# Mutating a nanobody against ThiS

The target is the bacterial thiamine biosynthesis protein ThiS.

Target sequence: MPHGHVEVHVNGRPQDVPPDTSVRELLARLGIAGERIAVAVNRSVVPRSAFDTHQLAAGDRVEILEAVGGG

Starting nanobody, numbered sequentially rather than by an antibody scheme: QVQLQESGGGLVQPGGSLRLSCAASGDILGMSQLGWYRQSPGKQRELVATILSDGLRLHVYSVKGRFTISRENAKNAWYLQMNSLKPEDTGVYYCHAKKTKTDESWGQGTQVTVSS

Here is the predicted structure of the unmutated complex.
């Protein structure tokens, strides 16, 4: 039987996700894609190389951001 | 440890502009993130923009094309240029500096009010 969902906050709004959801999986669930996407969790920017491995926990505050100045 | 002080807030009409400044009491070199947050009445404080140590600038999507973060290392300062202001941008704006996961500093906040 699967575990219940945990609640995170994305740009200040609650979002329920399965346990151990990665940053990459969160973005997919929200339909968010692009090379200019950046993410901060609990005021720390998560590098893109860590999107697949950074797992979210209950109560995490997630901010979805645009990277500016990239080529 | 580093003390931060915001300036440049005020009352402005929709479509107007403001430039916020954050002055730090100490050296900002070595900070991993320098940023701006805002808090509207009844809401949680939210990230608006941040500059990473490698110079990459990140902005929340609701301010895309309107706000620009910048820094001036020689003055231990960073800025938020806010153009095309909307009533929903109203709130208290806080500067933020982060060195490590547990070593971060906040300013006292400056009020920005966008109203006709």
């Amino acid at each position: 039987m699967p575990h219940g969902h945990v609640e995170v906050h994305v740009n200040g709004r609650p979002q329920d996700v399965p346990p151990d959801t990665s940053v990459r999986e969160l973005l997919a669930r929200l339909g968010i894609a692009g090379e200019r996407i950046a993410v901060a969790v609990n005021r720390s920017v998560v590098p893109r190389s860590a999107f697949d491995t950074h797992q979210l926990a209950a109560g995490d505050r997630v901010e979805i951001l645009e990277a500016v100045g990239g080529g | 440890q580093v003390q931060l002080q915001e300036s440049g807030g005020g009352l402005v009409q929709p479509g107007g502009s403001l430039r916020l400044s954050c002055a730090a009491s100490g050296d900002i070199l070595g900070m991993s993130q320098l940023g701006w947050y805002r808090q509207s009445p009844g809401k949680q404080r939210e990230l608006v923009a941040t500059i990473l140590s490698d110079g990459l600038r990140l902005h929340v999507y609701s301010v895309k094309g309107r706000f620009t973060i910048s820094r001036e290392n020689a003055k231990n300062a960073w800025y938020l240029q806010m153009n095309s202001l909307k009533p929903e941008d109203t709130g208290v704006y806080y500067c933020h500096a982060k060195k490590t996961k547990t070593d971060e500093s906040w300013g006292q906040g400056t009020q920005v009010t966008v109203s006709s």

All structures and effects on binding described here are predicted by computation, not measured.

## Candidate 1: Leu52Ile/Arg57Asn

Both mutations fall in CDR2, the nanobody's second binding loop. In the starting design, our initial reference, Leu52 rests against target Val45, and Arg57 shares a backbone hydrogen bond with target Val68.

The pair is predicted to diminish binding sharply. Both interactions survive, although binder Gln44 stops resting against target Arg61. These contacts do little to explain so large a drop.

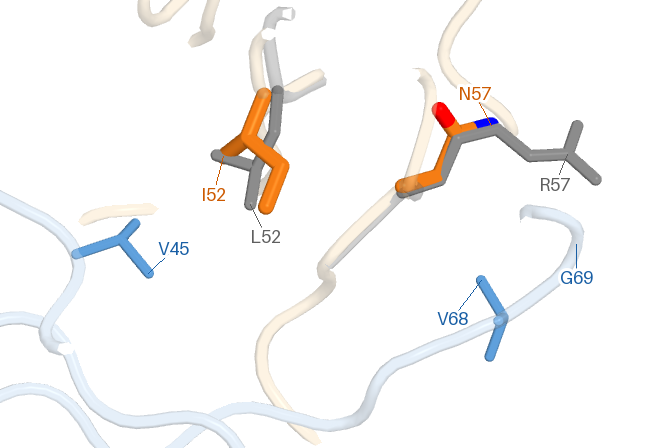
Leu52Ile and Arg57Asn near target Val45, Val68 and Gly69, with old side chains gray, new ones orange and target residues blue. Dashes in these pictures mark polar contacts in a single prediction; some don't hold up in repeat predictions, and the text doesn't count them.

## Candidate 2: Thr50Ile/Leu52Asp

In CDR2, Thr50 only grazes target Val45, while Leu52 sits against it.

These mutations are predicted to be tolerated, with no clear gain, so the reference stays. Ile50 reaches Val45, Asp52 makes no lasting contact, and binder Leu56 leaves target Ala67. One hydrophobic contact with Val45 may be standing in for another.

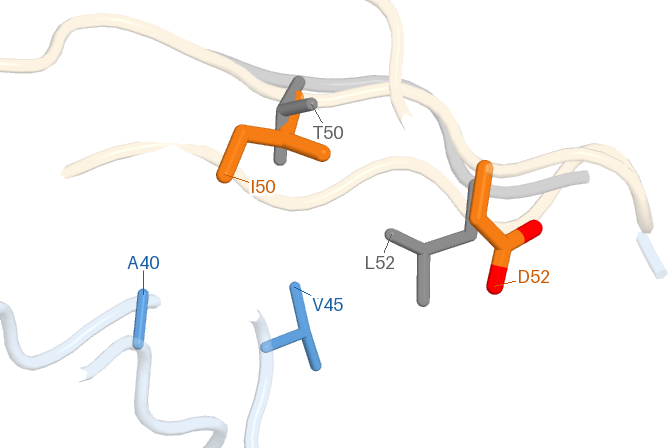
Thr50Ile and Leu52Asp beside target Ala40 and Val45.

## Candidate 3: Thr50Ile/Glu104Gln

Binder Thr50, at the fringe of target Val45, changes together with Glu104, a CDR3 residue that forms a salt bridge with target Arg43.

The combination is predicted to be severely damaging. Ile50 again meets Val45, but neutral Gln104 hardly reaches Arg43, and binder Lys98 loses its hold on target Arg43 and Ser44. Since Ile50 is tolerated in candidate 2, the missing charge pair is the likelier cause.

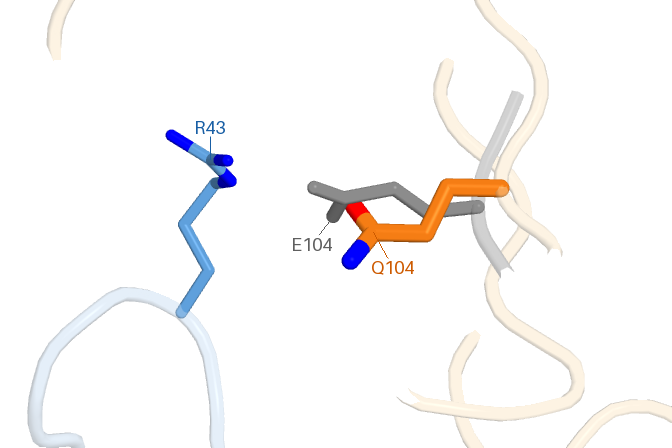
Glu104Gln beside target Arg43.

## Candidate 4: His59Arg/Lys98Ser

His59 in CDR2 makes a backbone hydrogen bond with target Glu66, and Lys98 in CDR3 lies along target Arg43 and Ser44.

Predicted binding is greatly diminished. Arg59 adds a salt bridge to Glu66 and touches target Val68, but Ser98 falls out of contact. Hydrogen bonds from binder Gln33 to target Val45 and binder Gln44 to target Arg61 also vanish. These losses seem to outweigh the new salt bridge.

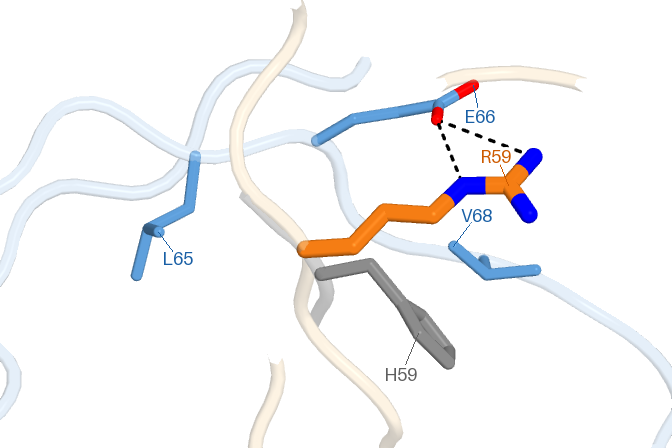
His59Arg with target Leu65, Glu66 and Val68.

## Candidate 5: Leu52Glu/His59Ile

This candidate replaces binder Leu52, which covers target Val45, and binder His59, whose backbone pairs with target Glu66.

It is predicted to be highly damaging. Ile59 keeps the backbone bond and reaches target Val68, whereas Glu52 only skims Val45, and binder Gln33 loses its bond to that valine. Charge at position 52 is an incomplete explanation, because aspartate is tolerated there alongside Ile50.

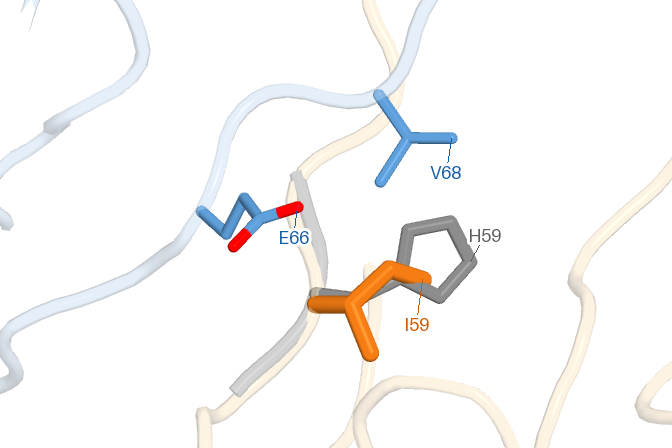
His59Ile next to target Glu66 and Val68.

## Candidate 6: Arg57Met/Lys101Leu

Two positive binder residues become hydrophobic: Arg57, backbone-bonded to target Val68, and Lys101 in CDR3, which brushes target Ser44.

The change is predicted to diminish binding. Met57 adds side-chain contact with Val68, Leu101 stays marginal, and the backbone of binder Arg45 loses a hydrogen bond to target Arg61. The cause is unclear, but extra hydrophobic contact evidently does not guarantee a gain.

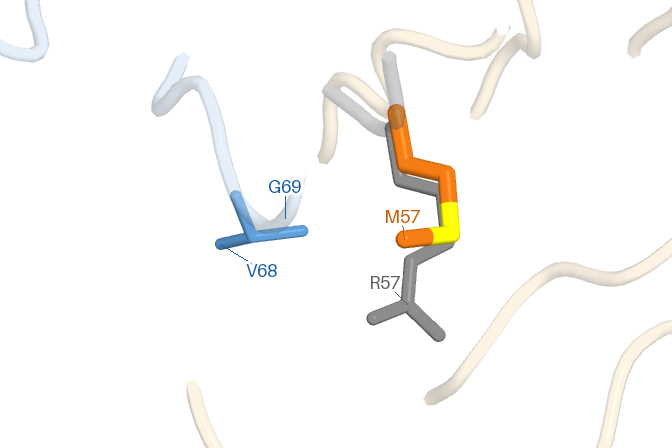
Arg57Met near target Val68 and Gly69.

## Candidate 7: Gly30Ser/Arg57Gln

Gly30 in CDR1 has no stable partner on the target, while binder Arg57 holds target Val68 through its backbone.

Both mutations together are predicted to be tolerated, though they are not carried forward. Ser30 stays off the interface, Gln57 preserves the backbone bond, and binder His59 gains a hydrogen bond to target Glu66. Arginine appears dispensable here, plausibly because the main chain makes the contact.

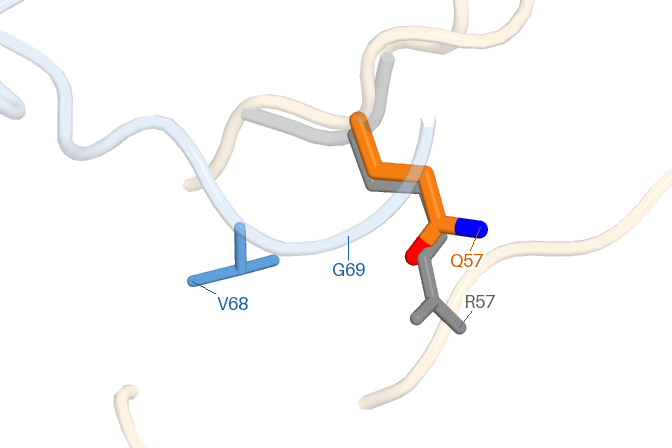
Arg57Gln near target Val68 and Gly69.

## Candidate 8: Gln33Tyr/Glu104Trp

Aromatic rings replace Gln33 in CDR1, which hydrogen-bonds to the backbone of target Arg43 and Val45, and binder Glu104, the salt-bridge partner of that arginine.

The predicted effect is severely damaging. The nanobody cannot be placed reliably on the target, so there are no new contacts to read. Bulky rings probably suit this polar patch poorly, though either mutation could be responsible.

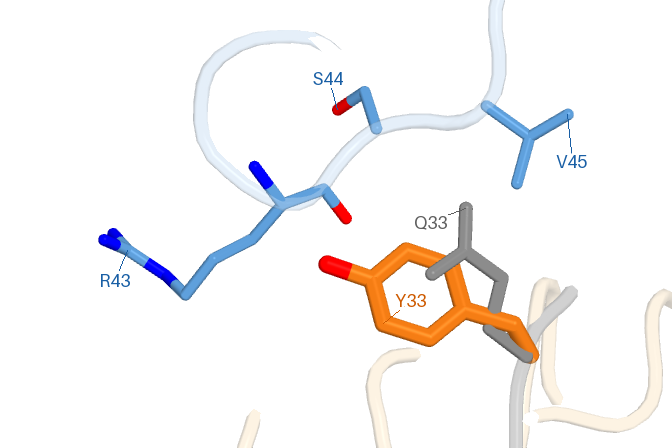
Gln33Tyr laid onto the reference pose, beside target Arg43, Ser44 and Val45.

## Candidate 9: Arg57Asn/His59Ile

Binder Arg57 and His59 pair, backbone to backbone, with Val68 and Glu66 in a target strand.

Replacing them is predicted to diminish binding greatly. Both bonds persist and both new side chains touch Val68, while binder Tyr61 loses contact with target Ile37. The contacts offer no clear explanation, but each mutation also appears in an earlier candidate with a large predicted loss.

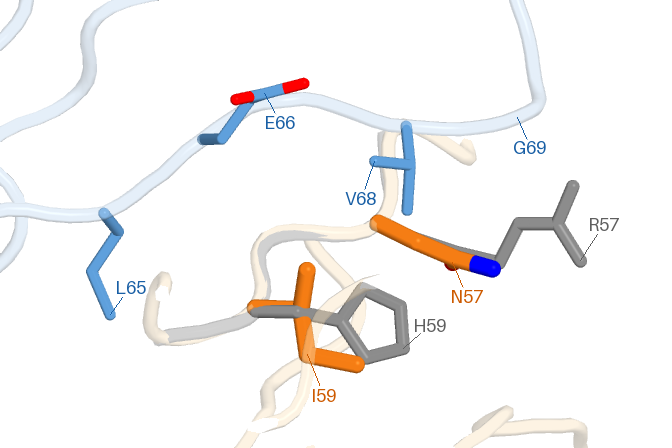
Arg57Asn and His59Ile along target Leu65, Glu66, Val68 and Gly69.

## Candidate 10: Thr50Val/His59Phe

Binder Thr50, just within reach of target Val45, trades its hydroxyl for a methyl group. Binder His59, backbone-bonded to target Glu66, takes a larger, nonpolar ring.

The pair is predicted to be advantageous and becomes the reference. Phe59 retains the bond and lies against target Val68, while Val50 has no persistent contact. The ring may cover Val68 especially well, since arginine and isoleucine also reach it in candidates that fare badly. A contribution from Val50 cannot be excluded.

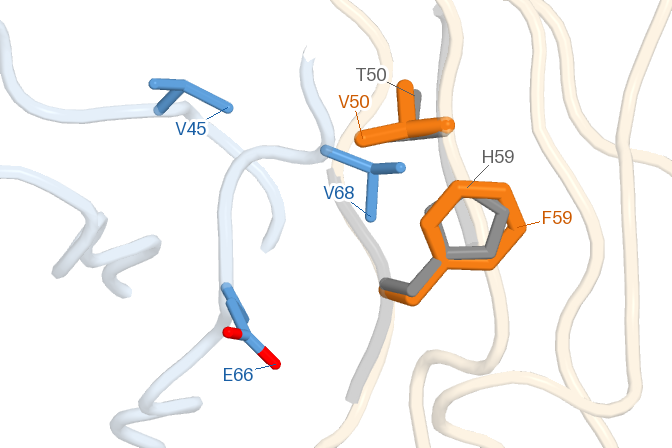
Thr50Val and His59Phe with target Val45, Glu66 and Val68.

## Candidate 11: Gly30Ile/Lys98Leu

In the new reference, binder Gly30 remains off the interface. Binder Lys98 leans on target Arg43 and Ser44 and hydrogen-bonds to the serine.

These mutations are predicted to boost binding, and both join the reference. Leu98 keeps only the packing against Ser44, which binder Lys101 now also contacts, and binder Glu46 no longer sits near the like-charged target Glu63. Leucine may supply the bulk of lysine without the cost of partly burying a charge. Ile30 makes no stable contact, so any effect it has is probably indirect.

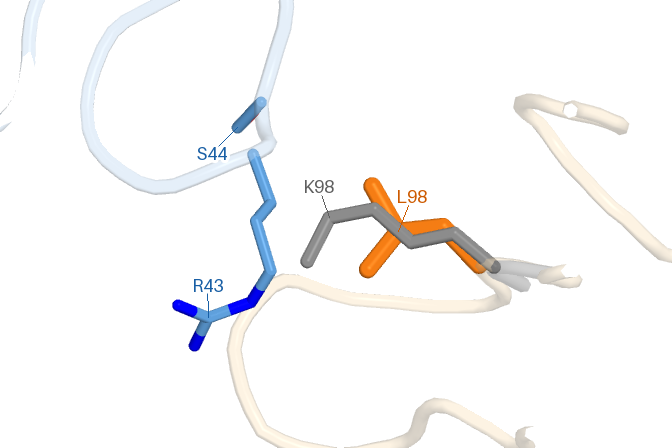
Lys98Leu beside target Arg43 and Ser44.

## Candidate 12: Leu52Val/Leu58Ala

Two CDR2 side chains shrink. Leu52 touches target Val45, and Leu58 spans target Ala38, Val45, Leu65 and Ala67.

The result is predicted to be advantageous, making this the reference. Ala58 retains only Leu65, while Val52 still meets Val45. Around them, binder Val50 reaches Val45, binder Gln33 settles against target Ser44, and binder Tyr61 hydrogen-bonds to the backbone of Leu65. Smaller side chains may let the neighboring surfaces fit more closely.

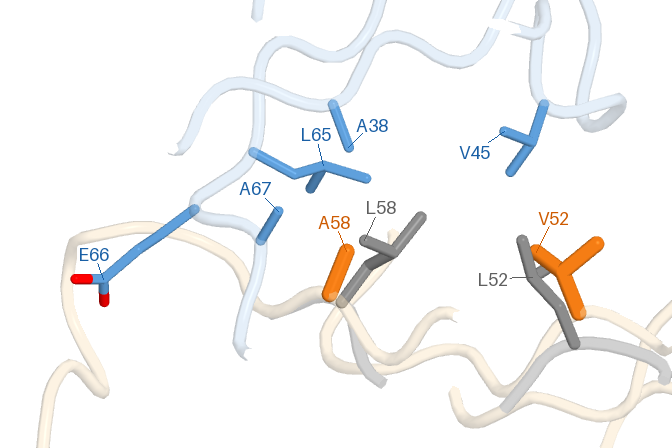
Leu52Val and Leu58Ala among target Ala38, Val45, Leu65, Glu66 and Ala67.

## Candidate 13: Ala58Leu/Phe59His

Two binder positions revert to their starting residues. Ala58 currently touches target Leu65, and Phe59 engages target Glu66 and Val68.

The reversal is predicted to be strongly damaging. Leu58 recovers its broad contacts, and His59 keeps both partners. However, binder Val50 leaves target Val45, and binder Tyr61 loses its bond to Leu65. This supports the idea that leucine gains its own contacts at its neighbors' expense, although His59 may share the blame.

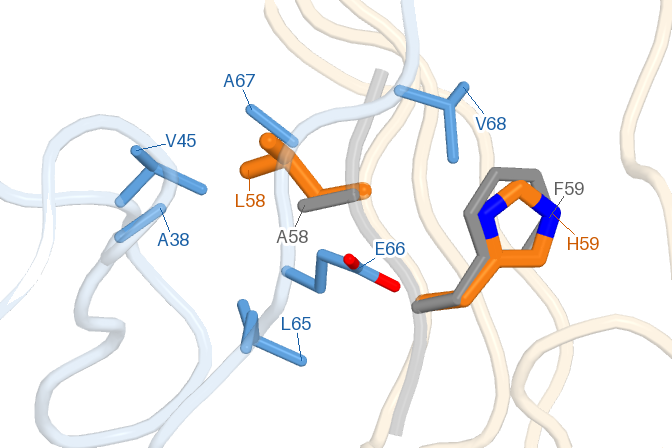
Ala58Leu and Phe59His with target Ala38, Val45 and Leu65 through Val68.

## Candidate 14: Phe59His/Lys101Pro

Binder Phe59 covers target Val68 and bonds to the backbone of target Glu66, while binder Lys101 rests on target Ser44.

Here the mutations are predicted to diminish binding. His59 keeps the backbone bond but gives up Val68, which binder Arg57 now leans against, and Pro101 loses Ser44. Either lost contact could matter, as could the constraint proline places on CDR3.

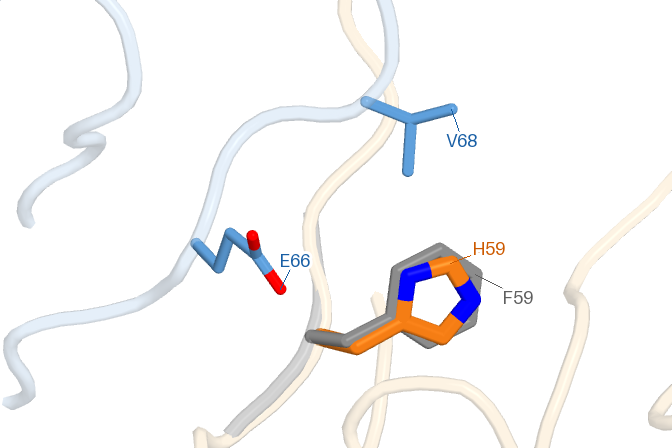
Phe59His next to target Glu66 and Val68.

## Candidate 15: Leu98Ser/Glu104Asp

Two CDR3 residues shorten: Leu98, which contacts target Ser44, and Glu104, which lies against target Arg43 in a salt bridge.

The shorter pair is predicted to be damaging. Neither new residue keeps a stable target contact, and binder Val50 slips from target Val45. Aspartate preserves the negative charge, so the salt bridge appears to need the reach of glutamate as well.

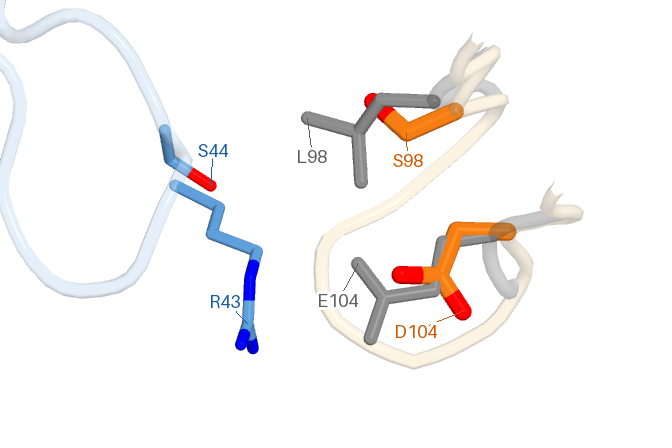
Leu98Ser and Glu104Asp beside target Arg43 and Ser44.

## Candidate 16: Gln33Ile/His96Gln

Binder Gln33 hydrogen-bonds to the target backbone at Arg43 and Val45 and nestles against target Ser44 and Val45. His96 in CDR3 makes only glancing contact with Arg43.

Predicted binding is sharply diminished, and no trustworthy arrangement of the complex emerges. An isoleucine side chain cannot form hydrogen bonds, which makes position 33 the likelier cause, though His96Gln is not tested separately.

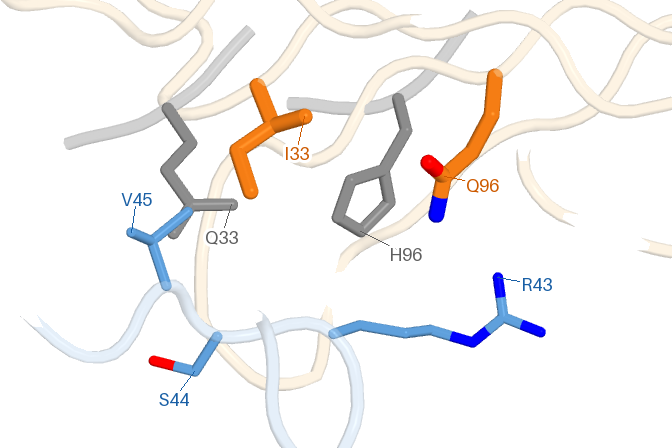
Gln33Ile and His96Gln near target Arg43, Ser44 and Val45.

## Candidate 17: Gln33Trp/Arg57Val

Binder Gln33, which grips the target loop from Arg43 to Val45, becomes tryptophan. Binder Arg57, the backbone partner of target Val68, becomes valine.

This candidate is predicted to be severely damaging, and its position on the target is too uncertain to assign contacts. Tryptophan probably cannot reproduce the bonding geometry of glutamine's slim amide, and Val57 may add to the loss.

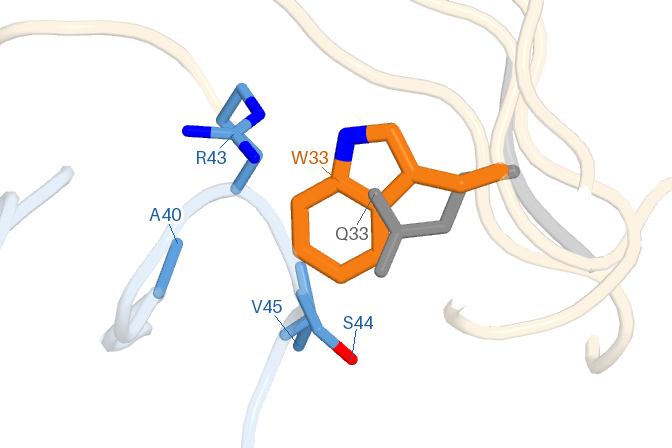
Gln33Trp laid onto the reference pose, with target Ala40, Arg43, Ser44 and Val45.

## Candidate 18: Arg57Gln/Ala58Leu

Adjacent CDR2 residues change: Arg57, backbone-bonded to target Val68, and Ala58, which touches target Leu65.

Together they are predicted to diminish binding. Gln57 keeps the bond, and Leu58 spreads across target Ala38, Val45, Leu65 and Ala67. Meanwhile, binder Val50 and Val52 both lose Val45, and binder Gln33 loses target Ser44. Because Gln57 is tolerated in candidate 7, bulk at position 58 is the more plausible cause.

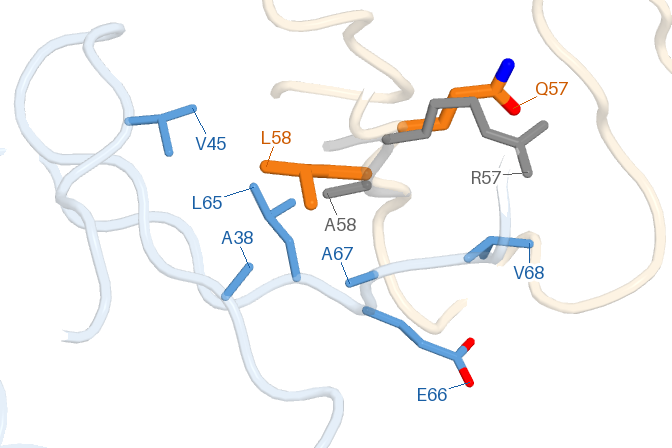
Arg57Gln and Ala58Leu with target Ala38, Val45 and Leu65 through Val68.

## Candidate 19: Gln33Ile/Phe59Arg

The mutations replace binder Gln33, bonded to the backbone of target Arg43 and Val45, and binder Phe59, the partner of target Glu66 and Val68.

They are predicted to be highly damaging, leaving no dependable model of the complex. Arg59 still permits a defined interface in candidate 4, whereas no candidate lacking Gln33 has one. Loss of the glutamine is therefore the leading suspect.

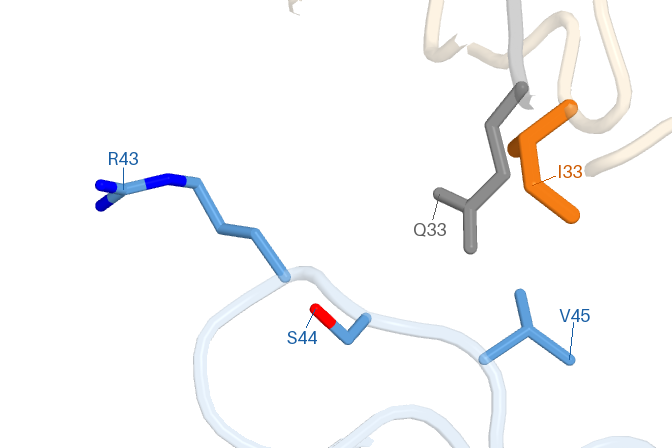
Gln33Ile beside target Arg43, Ser44 and Val45.

## The resulting design: Gly30Ile/Thr50Val/Leu52Val/Leu58Ala/His59Phe/Lys98Leu

Candidate 12 is the best design overall, combining its own mutations with those of candidates 10 and 11. Together they are predicted to boost binding greatly over the start, and the interface is modelled with confidence.

Final sequence: QVQLQESGGGLVQPGGSLRLSCAASGDILIMSQLGWYRQSPGKQRELVAVIVSDGLRAFVYSVKGRFTISRENAKNAWYLQMNSLKPEDTGVYYCHALKTKTDESWGQGTQVTVSS

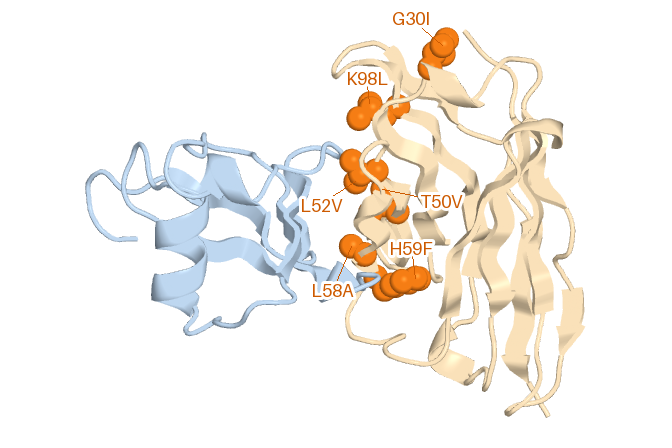
The whole final complex, with the target pale blue, the binder pale orange and side chains that differ from the start as orange spheres.

## What ThiS wants from a binder

The predictions favor a binder that holds both the target loop from Arg43 to Val45 and the target strand from Glu63 to Val68. Because mutations come in pairs, preferences at single positions remain inferences.

Facing the loop, they favor glutamine at binder position 33 for backbone hydrogen bonds, and glutamate at 104 for the charge and length to reach target Arg43. Binder Tyr37 and Trp106 also lie against that arginine. Leucine at 98 and lysine at 101 meet target Ser44, while compact valines at 50 and 52 share target Val45.

Along the strand, they favor backbone pairing through binder positions 57 and 59, with a small alanine at 58 and phenylalanine at 59 over target Val68. The unmutated framework completes this surface: binder Leu47 and Tyr61 contact target Leu65, and binder Lys64 forms a salt bridge with target Glu66.

The predictions argue against replacing Gln33, shortening or neutralizing Glu104, and restoring leucine at 58. Serine at 98, asparagine at 57, and isoleucine or arginine at 59 appear only in candidates with diminished predicted binding. Above all, they favor side chains that let their neighbors fit, even when that leaves one residue touching less of the target.